# Side-chain substitutions in a nanobody directed at an archaeal DUF424 protein

The starting design is a 122-residue nanobody (VHH) modelled against a DUF424 domain-containing protein from Archaea. The target sequence may represent one domain of that protein.

Target: MLVRIHEVEQQGFKEIVVALCDTELIGKTLSDDFFVNPRFYQGEHLRNKRALDVIRGASMVNAIGNKSVSFLIKHGFVKENETVRIDGVMHAQIFVVEERRT

Starting design: QVQLQESGGGLVQAGDSLRLSCTTSGSSFDAFSMGWFRQAPGEEREFGASINVNGVKNYADSVKGRFTISRDNAKNTVYLQMNSLKAEDTAVYYCAASLLWNLLSPGDVDYWGQGTQVTVSS

Predicted complex (target, then binder):
């Protein structure tokens, strides 16, 4: 499971978007022109404890791949019925605990 | 700070084509859903087209089949190819950016561009 962190500057603070991806999916195009874009998903392998810390610190998580989405389900970030399949591959887009700042 | 700059607007005749561009400054273009909204005089800003981080596209019914959205992440740029323009397409066109995966309404938008005028004469 690859973990990629995107920091998006907003006025006075940063939003954290975390991309999760099964390694074998990088650069593939799934059905409906769904591109597993390396610019978004290419990250690092992290130990499970570190990956959890990164996910808990995120505002949003975007995950593609059966291993990556199953990791989110196992740790209670998303329910299985809240995920979708694209070409048989699980995908999830979730909000993690956050307070929006204006 | 994320800033959006549109270009490519102008005056054209019905049936003509135009291509709008929007360049993002700042970091993190790859994490945005990008879109185009438009506002005719006296009307509210309305959804035109969007493209998410995976390249999945959405269009308003009024432009479907005539407009094509695309993105070039290496250039931090989103495009709107507008074909078969009609007088009804006359509006200010706004580039939009959002962290939401479904960018479909003005309420979804995190950052707006300044707008570019498109005028279609008959």
């Amino acid at each position: 499971m690859l973990v990629r962190i995107h920091e998006v500057e907003q006025q006075g603070f940063k939003e954290i978007v975390v991309a999760l991806c099964d390694t074998e999916l990088i650069g593939k195009t799934l059905s409906d022109d769904f591109f597993v874009n390396p610019r978004f998903y290419q990250g690092e392998h992290l130990r499970n404890k570190r990956a959890l810390d990164v996910i808990r610190g995120a505002s949003m998580v975007n995950a593609i791949g059966n291993k990556s989405v199953s990791f989110l389900i196992k740790h209670g970030f998303v329910k299985e019925n809240e995920t979708v399949r694209i070409d048989g591959v699980m995908h999830a887009q979730i909000f993690v605990v956050e307070e929006r700042r204006t | 700070q994320v800033q959006l700059q549109e270009s490519g607007g102008g005056l054209v005749q019905a049936g003509d084509s135009l291509r709008l561009s929007c360049t993002t400054s700042g970091s993190s273009f790859d994490a945005f859903s990008m879109g185009w909204f438009r506002q005719a005089p006296g009307e509210e800003r309305e959804f035109g087209a969007s493209i998410n981080v995976n390249g999945v596209k959405n269009y308003a019914d009024s432009v479907k089949g005539r407009f094509t959205i695309s993105r070039d992440n290496a250039k931090n740029t989103v495009y709107l190819q507008m074909n078969s323009l009609k007088a009804e397409d006359t509006a200010v066109y706004y580039c939009a950016a959002s962290l939401l995966w479904n960018l479909l309404s003005p309420g979804d938008v995190d950052y707006w561009g300044q707008g570019t005028q498109v005028t279609v004469s008959s």

Residues are numbered sequentially along each chain, without an antibody numbering scheme. All structures and outcomes described here come from computational prediction, and none is measured in an assay.

All three binding loops reach the target. In CDR1, Ser28 hydrogen-bonds to the backbone of target Glu7, Ser28 and Phe32 rest on Val8, Asp30 lies against Arg39, and Ala31 meets His6 and Phe40. In CDR2, Val53 touches target Phe40, Asn54 and Val56 contact Phe34, and Asn54 hydrogen-bonds to Tyr41 and the backbone of Phe35.

In CDR3, Leu99 covers target Val8, Glu15, Val17 and Met60, Leu100 and Trp101 meet Phe95, and Trp101 also reaches Gln93. Binder Asp110 forms a salt bridge with target Arg100, while Tyr111 contacts Glu9 and Gln10.

Each candidate carries one substitution in the binder and is compared with the working design, meaning the best design up to that point.

## Asp30Glu

In this binder, Asp30Glu is predicted to reduce binding sharply. Asp30, in CDR1, lies against Arg39 on a target helix. Glutamate keeps that contact and forms salt bridges with both Arg39 and target Arg4, so the contacts alone do not explain the loss. The longer, more flexible side chain may be harder to accommodate, and added charge pairs evidently do not guarantee a better design. Asp30 is retained.

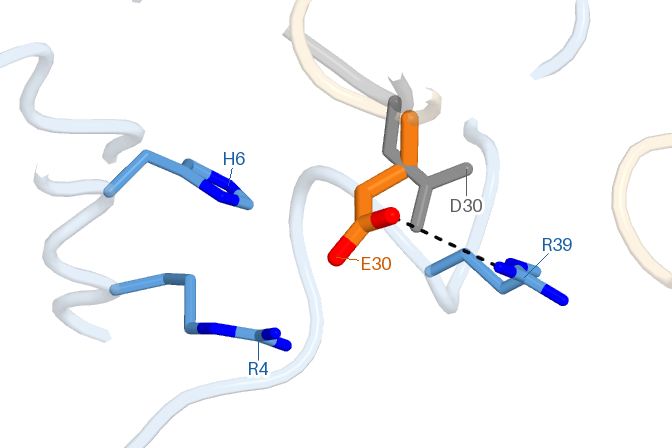
Asp30Glu beside target Arg4, His6 and Arg39, with the old side chain in gray, the new one in orange and target residues in blue. Here and below, any dashes link polar atoms that lie close in one sampled model; some don't hold up in repeat predictions, and the text doesn't count them.

## Tyr111Glu

Relative to the working design, Tyr111Glu is predicted to benefit binding. The CDR3 tyrosine hydrogen-bonds to the backbone of target Glu9 and rests on Gln10, whereas glutamate only grazes Gln10 and Gln11. The gain therefore comes with less contact, and its cause is unclear. One possibility is that a bulky ring sits awkwardly on this polar stretch of the target. Glu111 enters the working design.

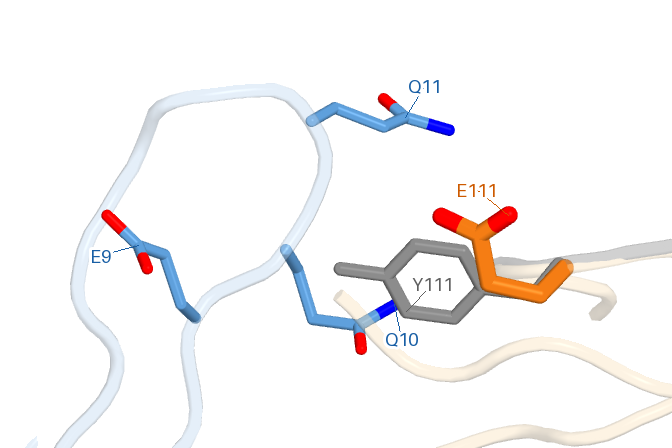
Tyr111Glu with target Glu9, Gln10 and Gln11.

## Ala31Val

Of the working design and the Ala31Val variant, the better predicted binder is the variant. Ala31, in CDR1, touches target His6 and Phe40, and valine keeps both while reaching Val8. Its branched, nonpolar side chain plausibly fills the space among these residues more completely than a single methyl group can. The improvement comes even though binder Leu99 loses contact with target Val8 and Val17. Val31 is carried forward alongside Glu111.

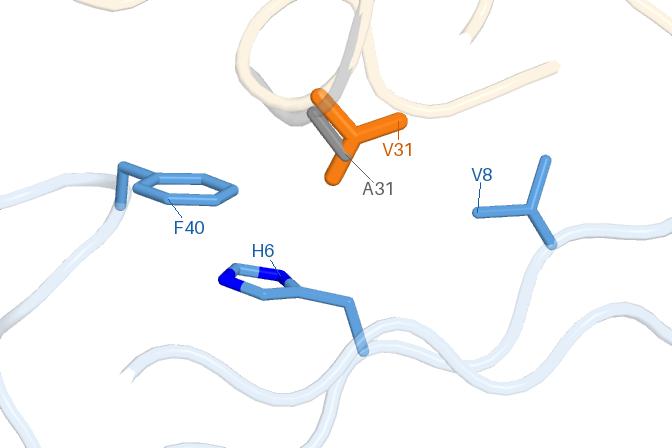
Ala31Val among target His6, Val8 and Phe40.

## Asn54Thr

Next to the working design, the Asn54Thr variant is expected to bind about equally well. Asn54, in CDR2, lies against target Phe34 and Tyr41, pairs its backbone with that of Phe35, and hydrogen-bonds through its side chain to Tyr41 and the Phe35 backbone. Threonine preserves only the Phe34 contact and the backbone pairing.

Other contacts appear and may compensate: binder Gln1 pairs with the backbone of target Glu9, the Val53 backbone hydrogen-bonds to target Asn37, and Val56 meets target Asp33. The working design keeps Asn54.

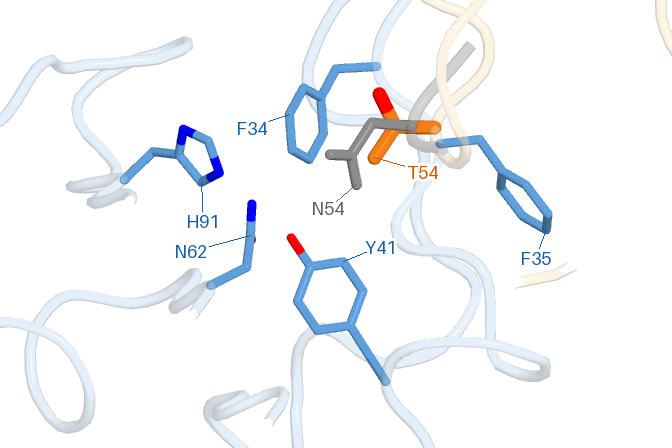
Asn54Thr with target Phe34, Phe35, Tyr41, Asn62 and His91.

## Asn54Glu

Asn54Glu can be regarded as roughly neutral for predicted binding. Glutamate retains the contacts with target Phe34 and Tyr41, the backbone pairing with Phe35 and the hydrogen bond to Tyr41. It gives up the side-chain bond to the Phe35 backbone but reaches target Asn62, which may be an even exchange. The Gln1 and Val53 bonds seen with threonine recur, and binder Asn73 touches target Arg39. The substitution is not adopted.

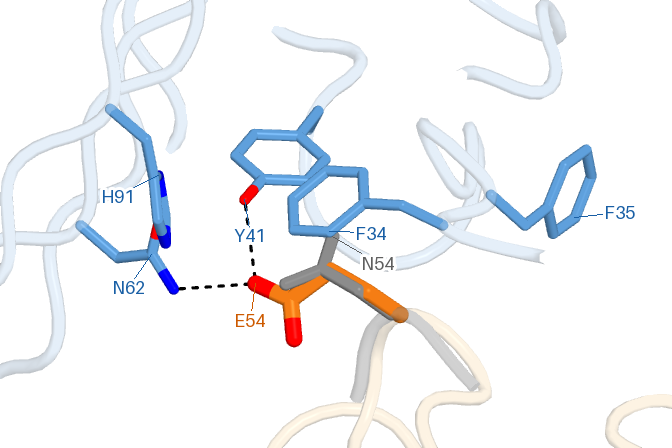
Asn54Glu with target Phe34, Phe35, Tyr41, Asn62 and His91.

## Leu100Met

With Leu100Met in place, the binder is predicted to hold the target much as before. Leucine and methionine both rest on Phe95, a target strand residue, from this CDR3 position. They are similar in size and both nonpolar, which suggests that the aromatic ring accepts either shape. Leu100 stays.

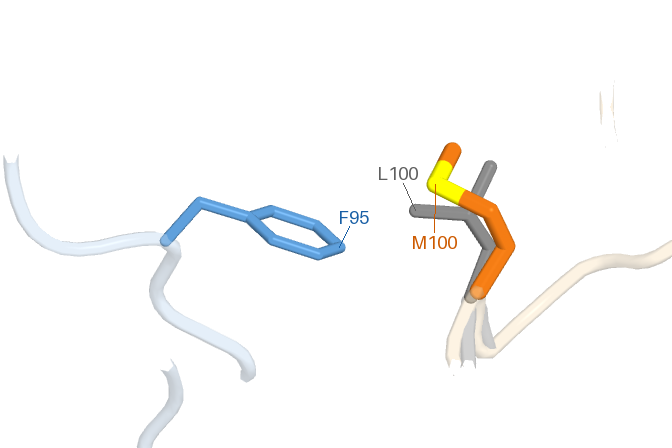
Leu100Met against target Phe95.

## Val31Met

In this binder, Val31Met greatly reduces predicted binding. Methionine touches the same target residues as valine, namely His6, Val8 and Phe40, so no lost partner accounts for the result. The likelier explanation is fit, since a long, flexible chain may crowd a site that suits a compact one. Val31 remains in the working design.

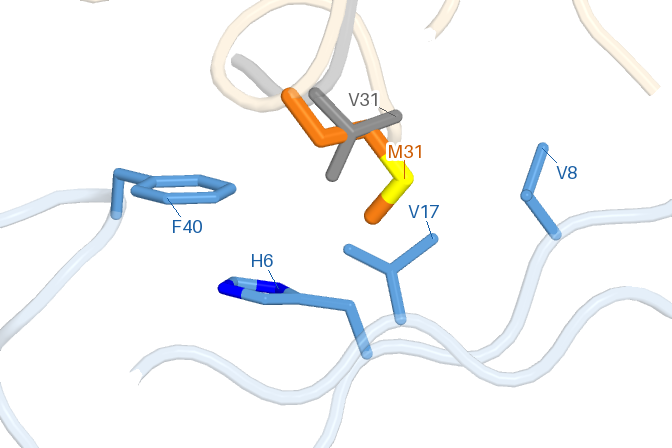
Val31Met with target His6, Val8, Val17 and Phe40.

## Val31Ser

Relative to the working design, Val31Ser is likely to be strongly detrimental to binding in the model. Serine makes only glancing contact with target His6, Val8 and Phe40, all of which valine engages. It probably leaves space unfilled and puts a hydroxyl in largely nonpolar surroundings. New backbone hydrogen bonds from binder Gln1 to target Glu9 and from Trp101 to target Gln93 do not make up the loss, and valine is kept.

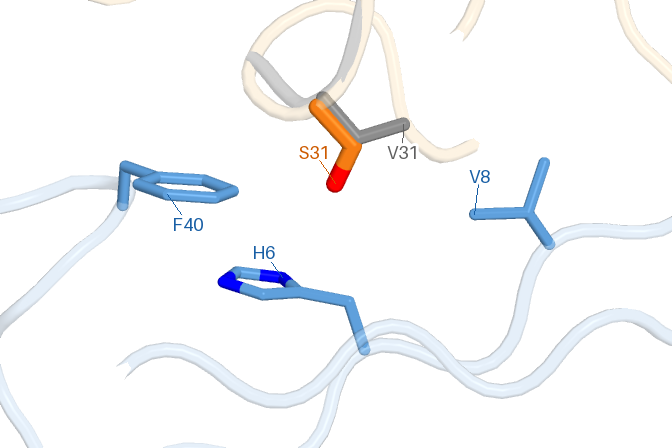
Val31Ser among target His6, Val8 and Phe40.

## Asn54Asp

Between the working design and the Asn54Asp variant, the prediction favors the working design. Aspartate keeps the contacts with target Phe34 and Tyr41, the Tyr41 hydrogen bond and the backbone pairing with Phe35, and binder Gln1 again pairs with target Glu9. Lacking the amide NH2 of asparagine, however, it cannot donate a side-chain bond to the Phe35 backbone.

Threonine and glutamate also lose that bond without a net penalty, so this cannot be the whole cause. Aspartate may hold its charge close to the target backbone, whereas the longer glutamate reaches a partner in Asn62. Asn54 is retained.

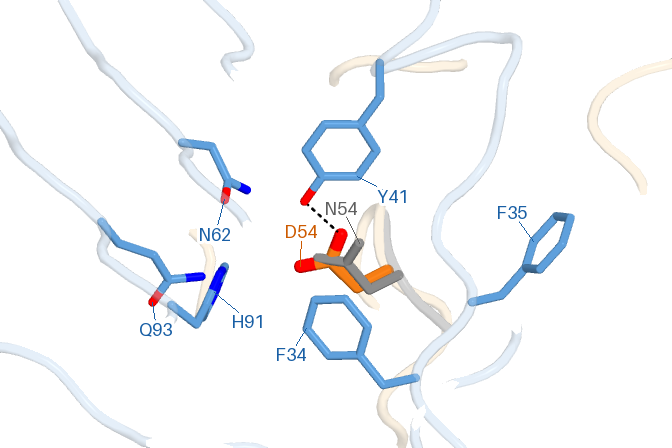
Asn54Asp with target Phe34, Phe35, Tyr41, Asn62, His91 and Gln93.

## Trp101Ser

Next to the working design, the Trp101Ser variant is predicted to bind about as well. The CDR3 tryptophan spreads across target His91, Gln93 and Phe95. Serine replaces this coverage with a hydrogen bond to Gln93, and the pairing of binder Gln1 with target Glu9 reappears. Either the large ring contributes less than its size suggests or the polar bonds offset its removal. The working design is unchanged.

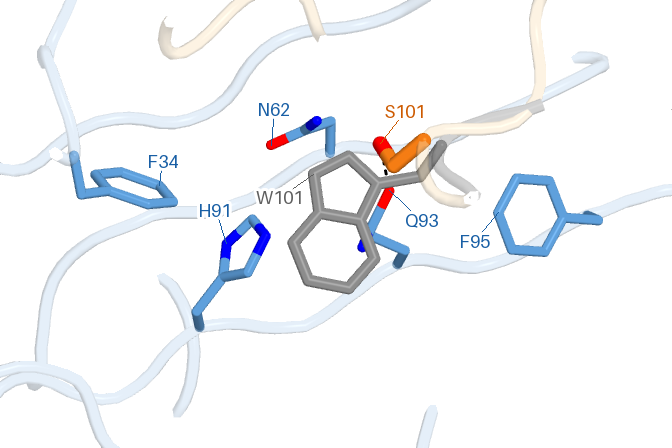
Trp101Ser with target Phe34, Asn62, His91, Gln93 and Phe95.

## Trp101Phe

Trp101Phe amounts to a neutral substitution for computed binding. The smaller ring keeps target Gln93, leaves His91 and Phe95, and picks up Asn62. Taken with the serine candidate, this suggests that the partly polar strand surface tolerates quite different side chains. Trp101 is kept.

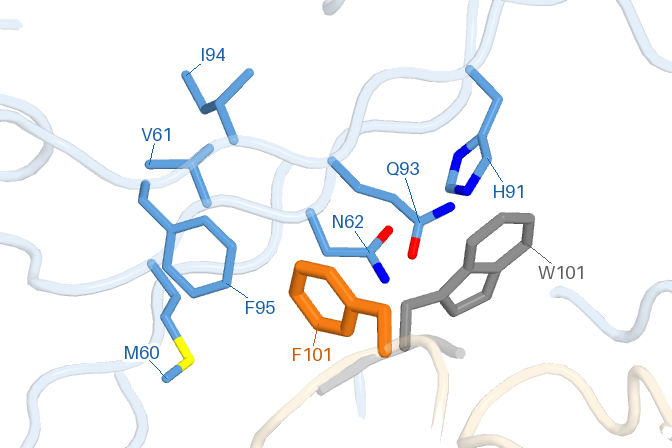
Trp101Phe near target Met60, Asn62, His91, Gln93 and Phe95.

## Glu111Pro

Once Glu111Pro is introduced, the binder is expected to bind essentially as before. Glutamate only brushes target Gln10, and proline makes no consistent target contact. Nearby, binder Leu99 meets Gln10, and Asp110 hydrogen-bonds to Gln11 and, through its backbone, to Gln10. Because uncharged proline does about as well, the earlier gain may owe more to removing tyrosine than to adding a charge. Glu111 stays.

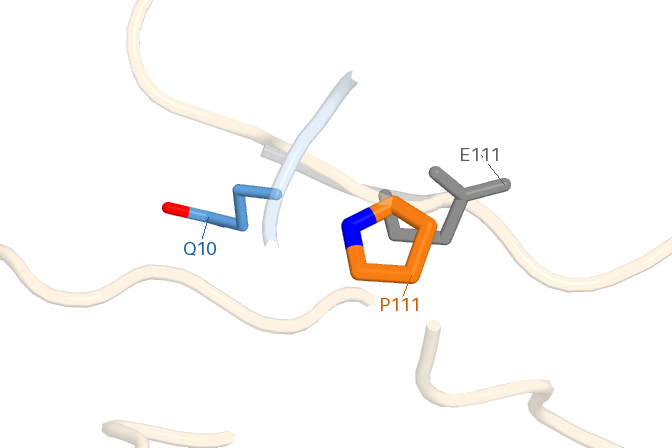
Glu111Pro beside target Gln10.

## Asn54His

In this binder, Asn54His is predicted to weaken binding severely. Histidine keeps the contacts with target Phe34 and Tyr41, the Tyr41 hydrogen bond and the backbone pairing with Phe35, while binder Gln1 comes to touch target Gln11. It loses the side-chain bond to the Phe35 backbone, but so do the tolerated threonine and glutamate. The size of the penalty may instead reflect a rigid ring fitting poorly beside two aromatic residues. Asparagine is retained.

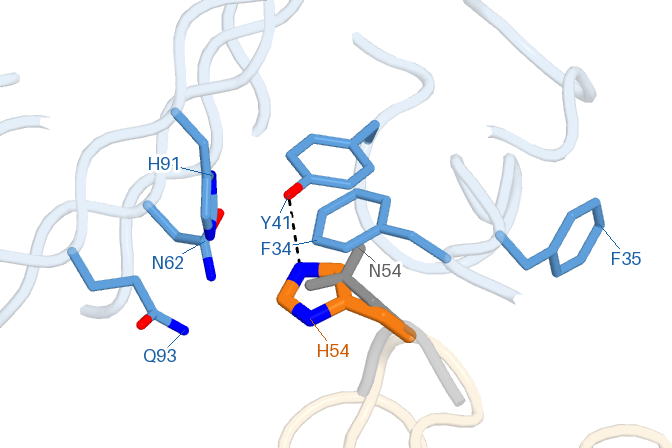
Asn54His with target Phe34, Phe35, Tyr41, Asn62, His91 and Gln93.

## Asn54Ile

Relative to the working design, Asn54Ile is computed to be highly detrimental to binding. The variant has no reliably placed complex, so its contacts cannot be compared with those of asparagine at target Phe34, Phe35 and Tyr41. Branching alone is an unlikely cause, since threonine is also branched. Greater bulk with no polar group may be what the site rejects. Asn54 again stays.

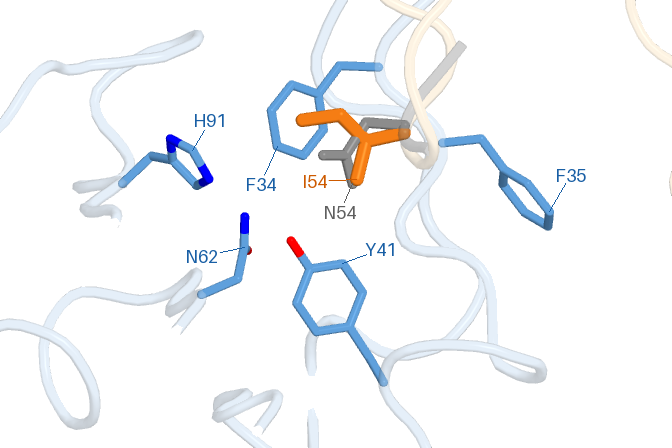
Asn54Ile, in an uncertain placement, with target Phe34, Phe35, Tyr41, Asn62 and His91.

## Asp30Gly

Of the working design and the Asp30Gly variant, the working design is by far the better predicted binder. Asp30 now both lies against target Arg39 and forms a salt bridge with it. Glycine loses these interactions and only skims Phe40, and it may also loosen CDR1. Binder Gln1 gains contacts with target Glu9 and Gln10, and Asn73 with Arg39, without restoring the loss. Since glutamate also fares badly, the position seems to need the short reach of aspartate as well as its charge. Asp30 is kept.

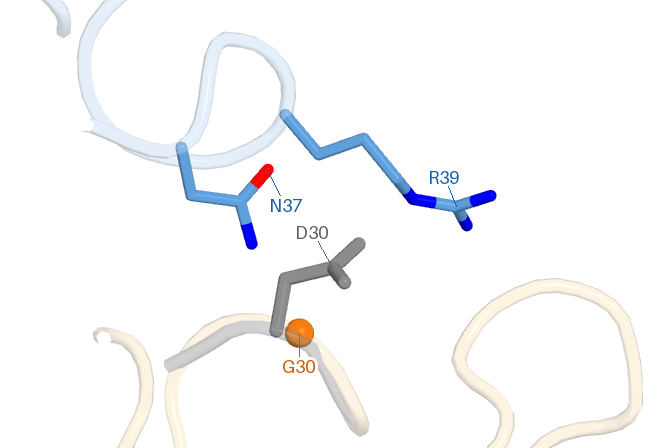
Asp30Gly with target Asn37 and Arg39.

## Asp110Tyr

Next to the working design, the Asp110Tyr variant shows about the same predicted binding. At this stage Asp110, in CDR3, rests on target Gln10 and no longer shows its initial salt bridge with target Arg100. Tyrosine keeps Gln10 and extends to Val8, and binder Gln1 also meets Gln10. The added contact brings no clear benefit, suggesting that this position contributes little either way. Asp110 remains.

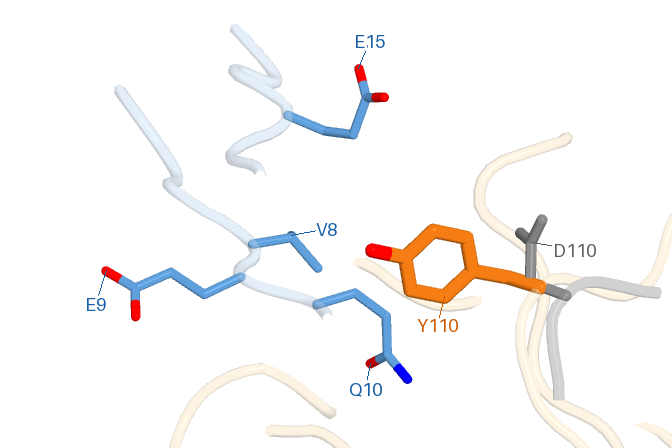
Asp110Tyr with target Val8, Glu9, Gln10 and Glu15.

## Val31His

Val31His represents a large downgrade in predicted binding. Valine sits against target His6, Val8 and Phe40, but the histidine variant cannot be positioned on the target with confidence. A bulky, polar ring is plausibly a poor match for this site, in keeping with the losses for the longer methionine and the polar serine. Val31 is retained.

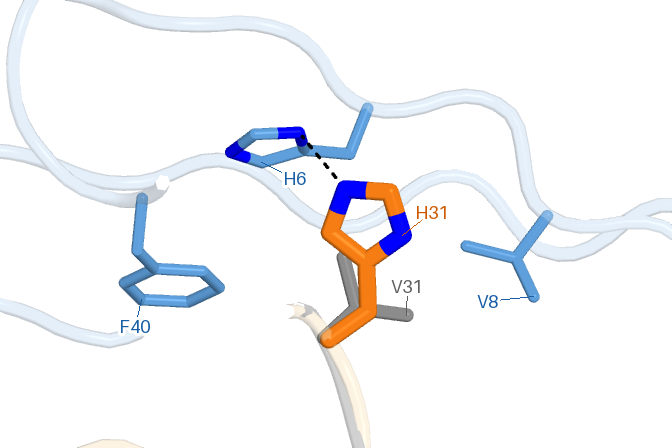
Val31His, in an uncertain placement, with target His6, Val8 and Phe40.

## Gly55Asn

Once Gly55Asn is introduced, the binder is predicted to bind more tightly. Gly55, in CDR2, hardly reaches target Asp33, whereas asparagine hydrogen-bonds to the backbone of that residue. Asparagine also tolerates many of the turn conformations that glycine adopts, so it may add the bond without straining the loop. The binder's Val53 backbone gains a bond to target Asn37 as well, though this also occurs in the neutral Asn54Thr and Asn54Glu candidates. The Asp33 bond is thus the likelier source of the gain, and Asn55 is adopted.

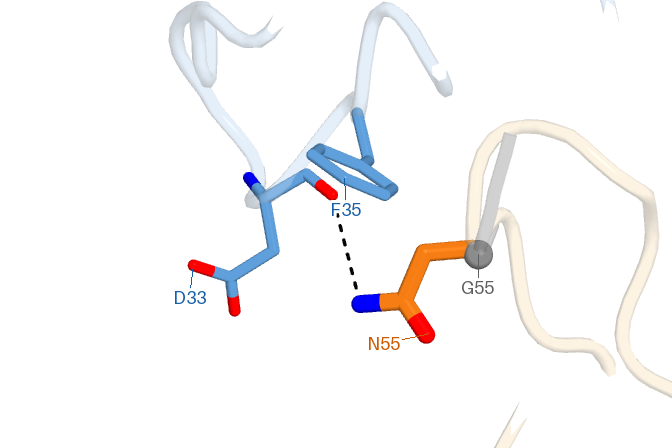
Gly55Asn with target Asp33 and Phe35.

## The resulting design

The best design overall combines Ala31Val, Gly55Asn and Tyr111Glu. It is predicted to bind far better than the starting design, and its interface is modelled with confidence.

Final design: QVQLQESGGGLVQAGDSLRLSCTTSGSSFDVFSMGWFRQAPGEEREFGASINVNNVKNYADSVKGRFTISRDNAKNTVYLQMNSLKAEDTAVYYCAASLLWNLLSPGDVDEWGQGTQVTVSS

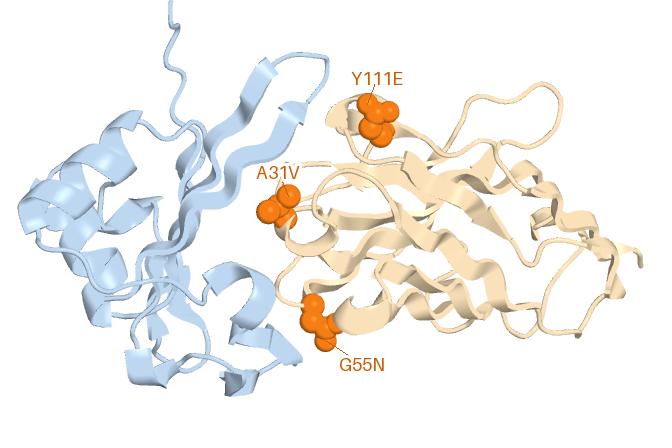
The whole final complex, with the target in pale blue, the binder in pale orange and the side chains that differ from the start as orange spheres.

## What the target favors in a binder

The predictions place the strictest demands on CDR1 and CDR2. They favor aspartate at binder position 30, paired with target Arg39, and disfavor both lengthening and removing that side chain. At position 31 they favor compact, nonpolar valine against target His6, Val8 and Phe40. Alanine does less well, and serine, methionine and histidine are best avoided.

Along the target strand from Asp33 to Phe35, the predictions favor hydrogen bonds to the backbone, supplied by binder Asn54 and Asn55, with Val53 and Val56 resting on target Phe40 and Phe34. Position 54 also accepts threonine or glutamate, but aspartate is disfavored, and histidine and isoleucine strongly so.

CDR3 appears more permissive where it is varied. Binder Leu99, which is untested, contacts target Glu15 and Met60. Position 100 takes leucine or methionine against Phe95, position 101 takes tryptophan, phenylalanine or serine near Gln93, and position 110 takes aspartate or tyrosine. At position 111, glutamate or proline is preferred to tyrosine. Overall, the predictions favor side chains matched in size and polarity to their site over those that merely add contacts.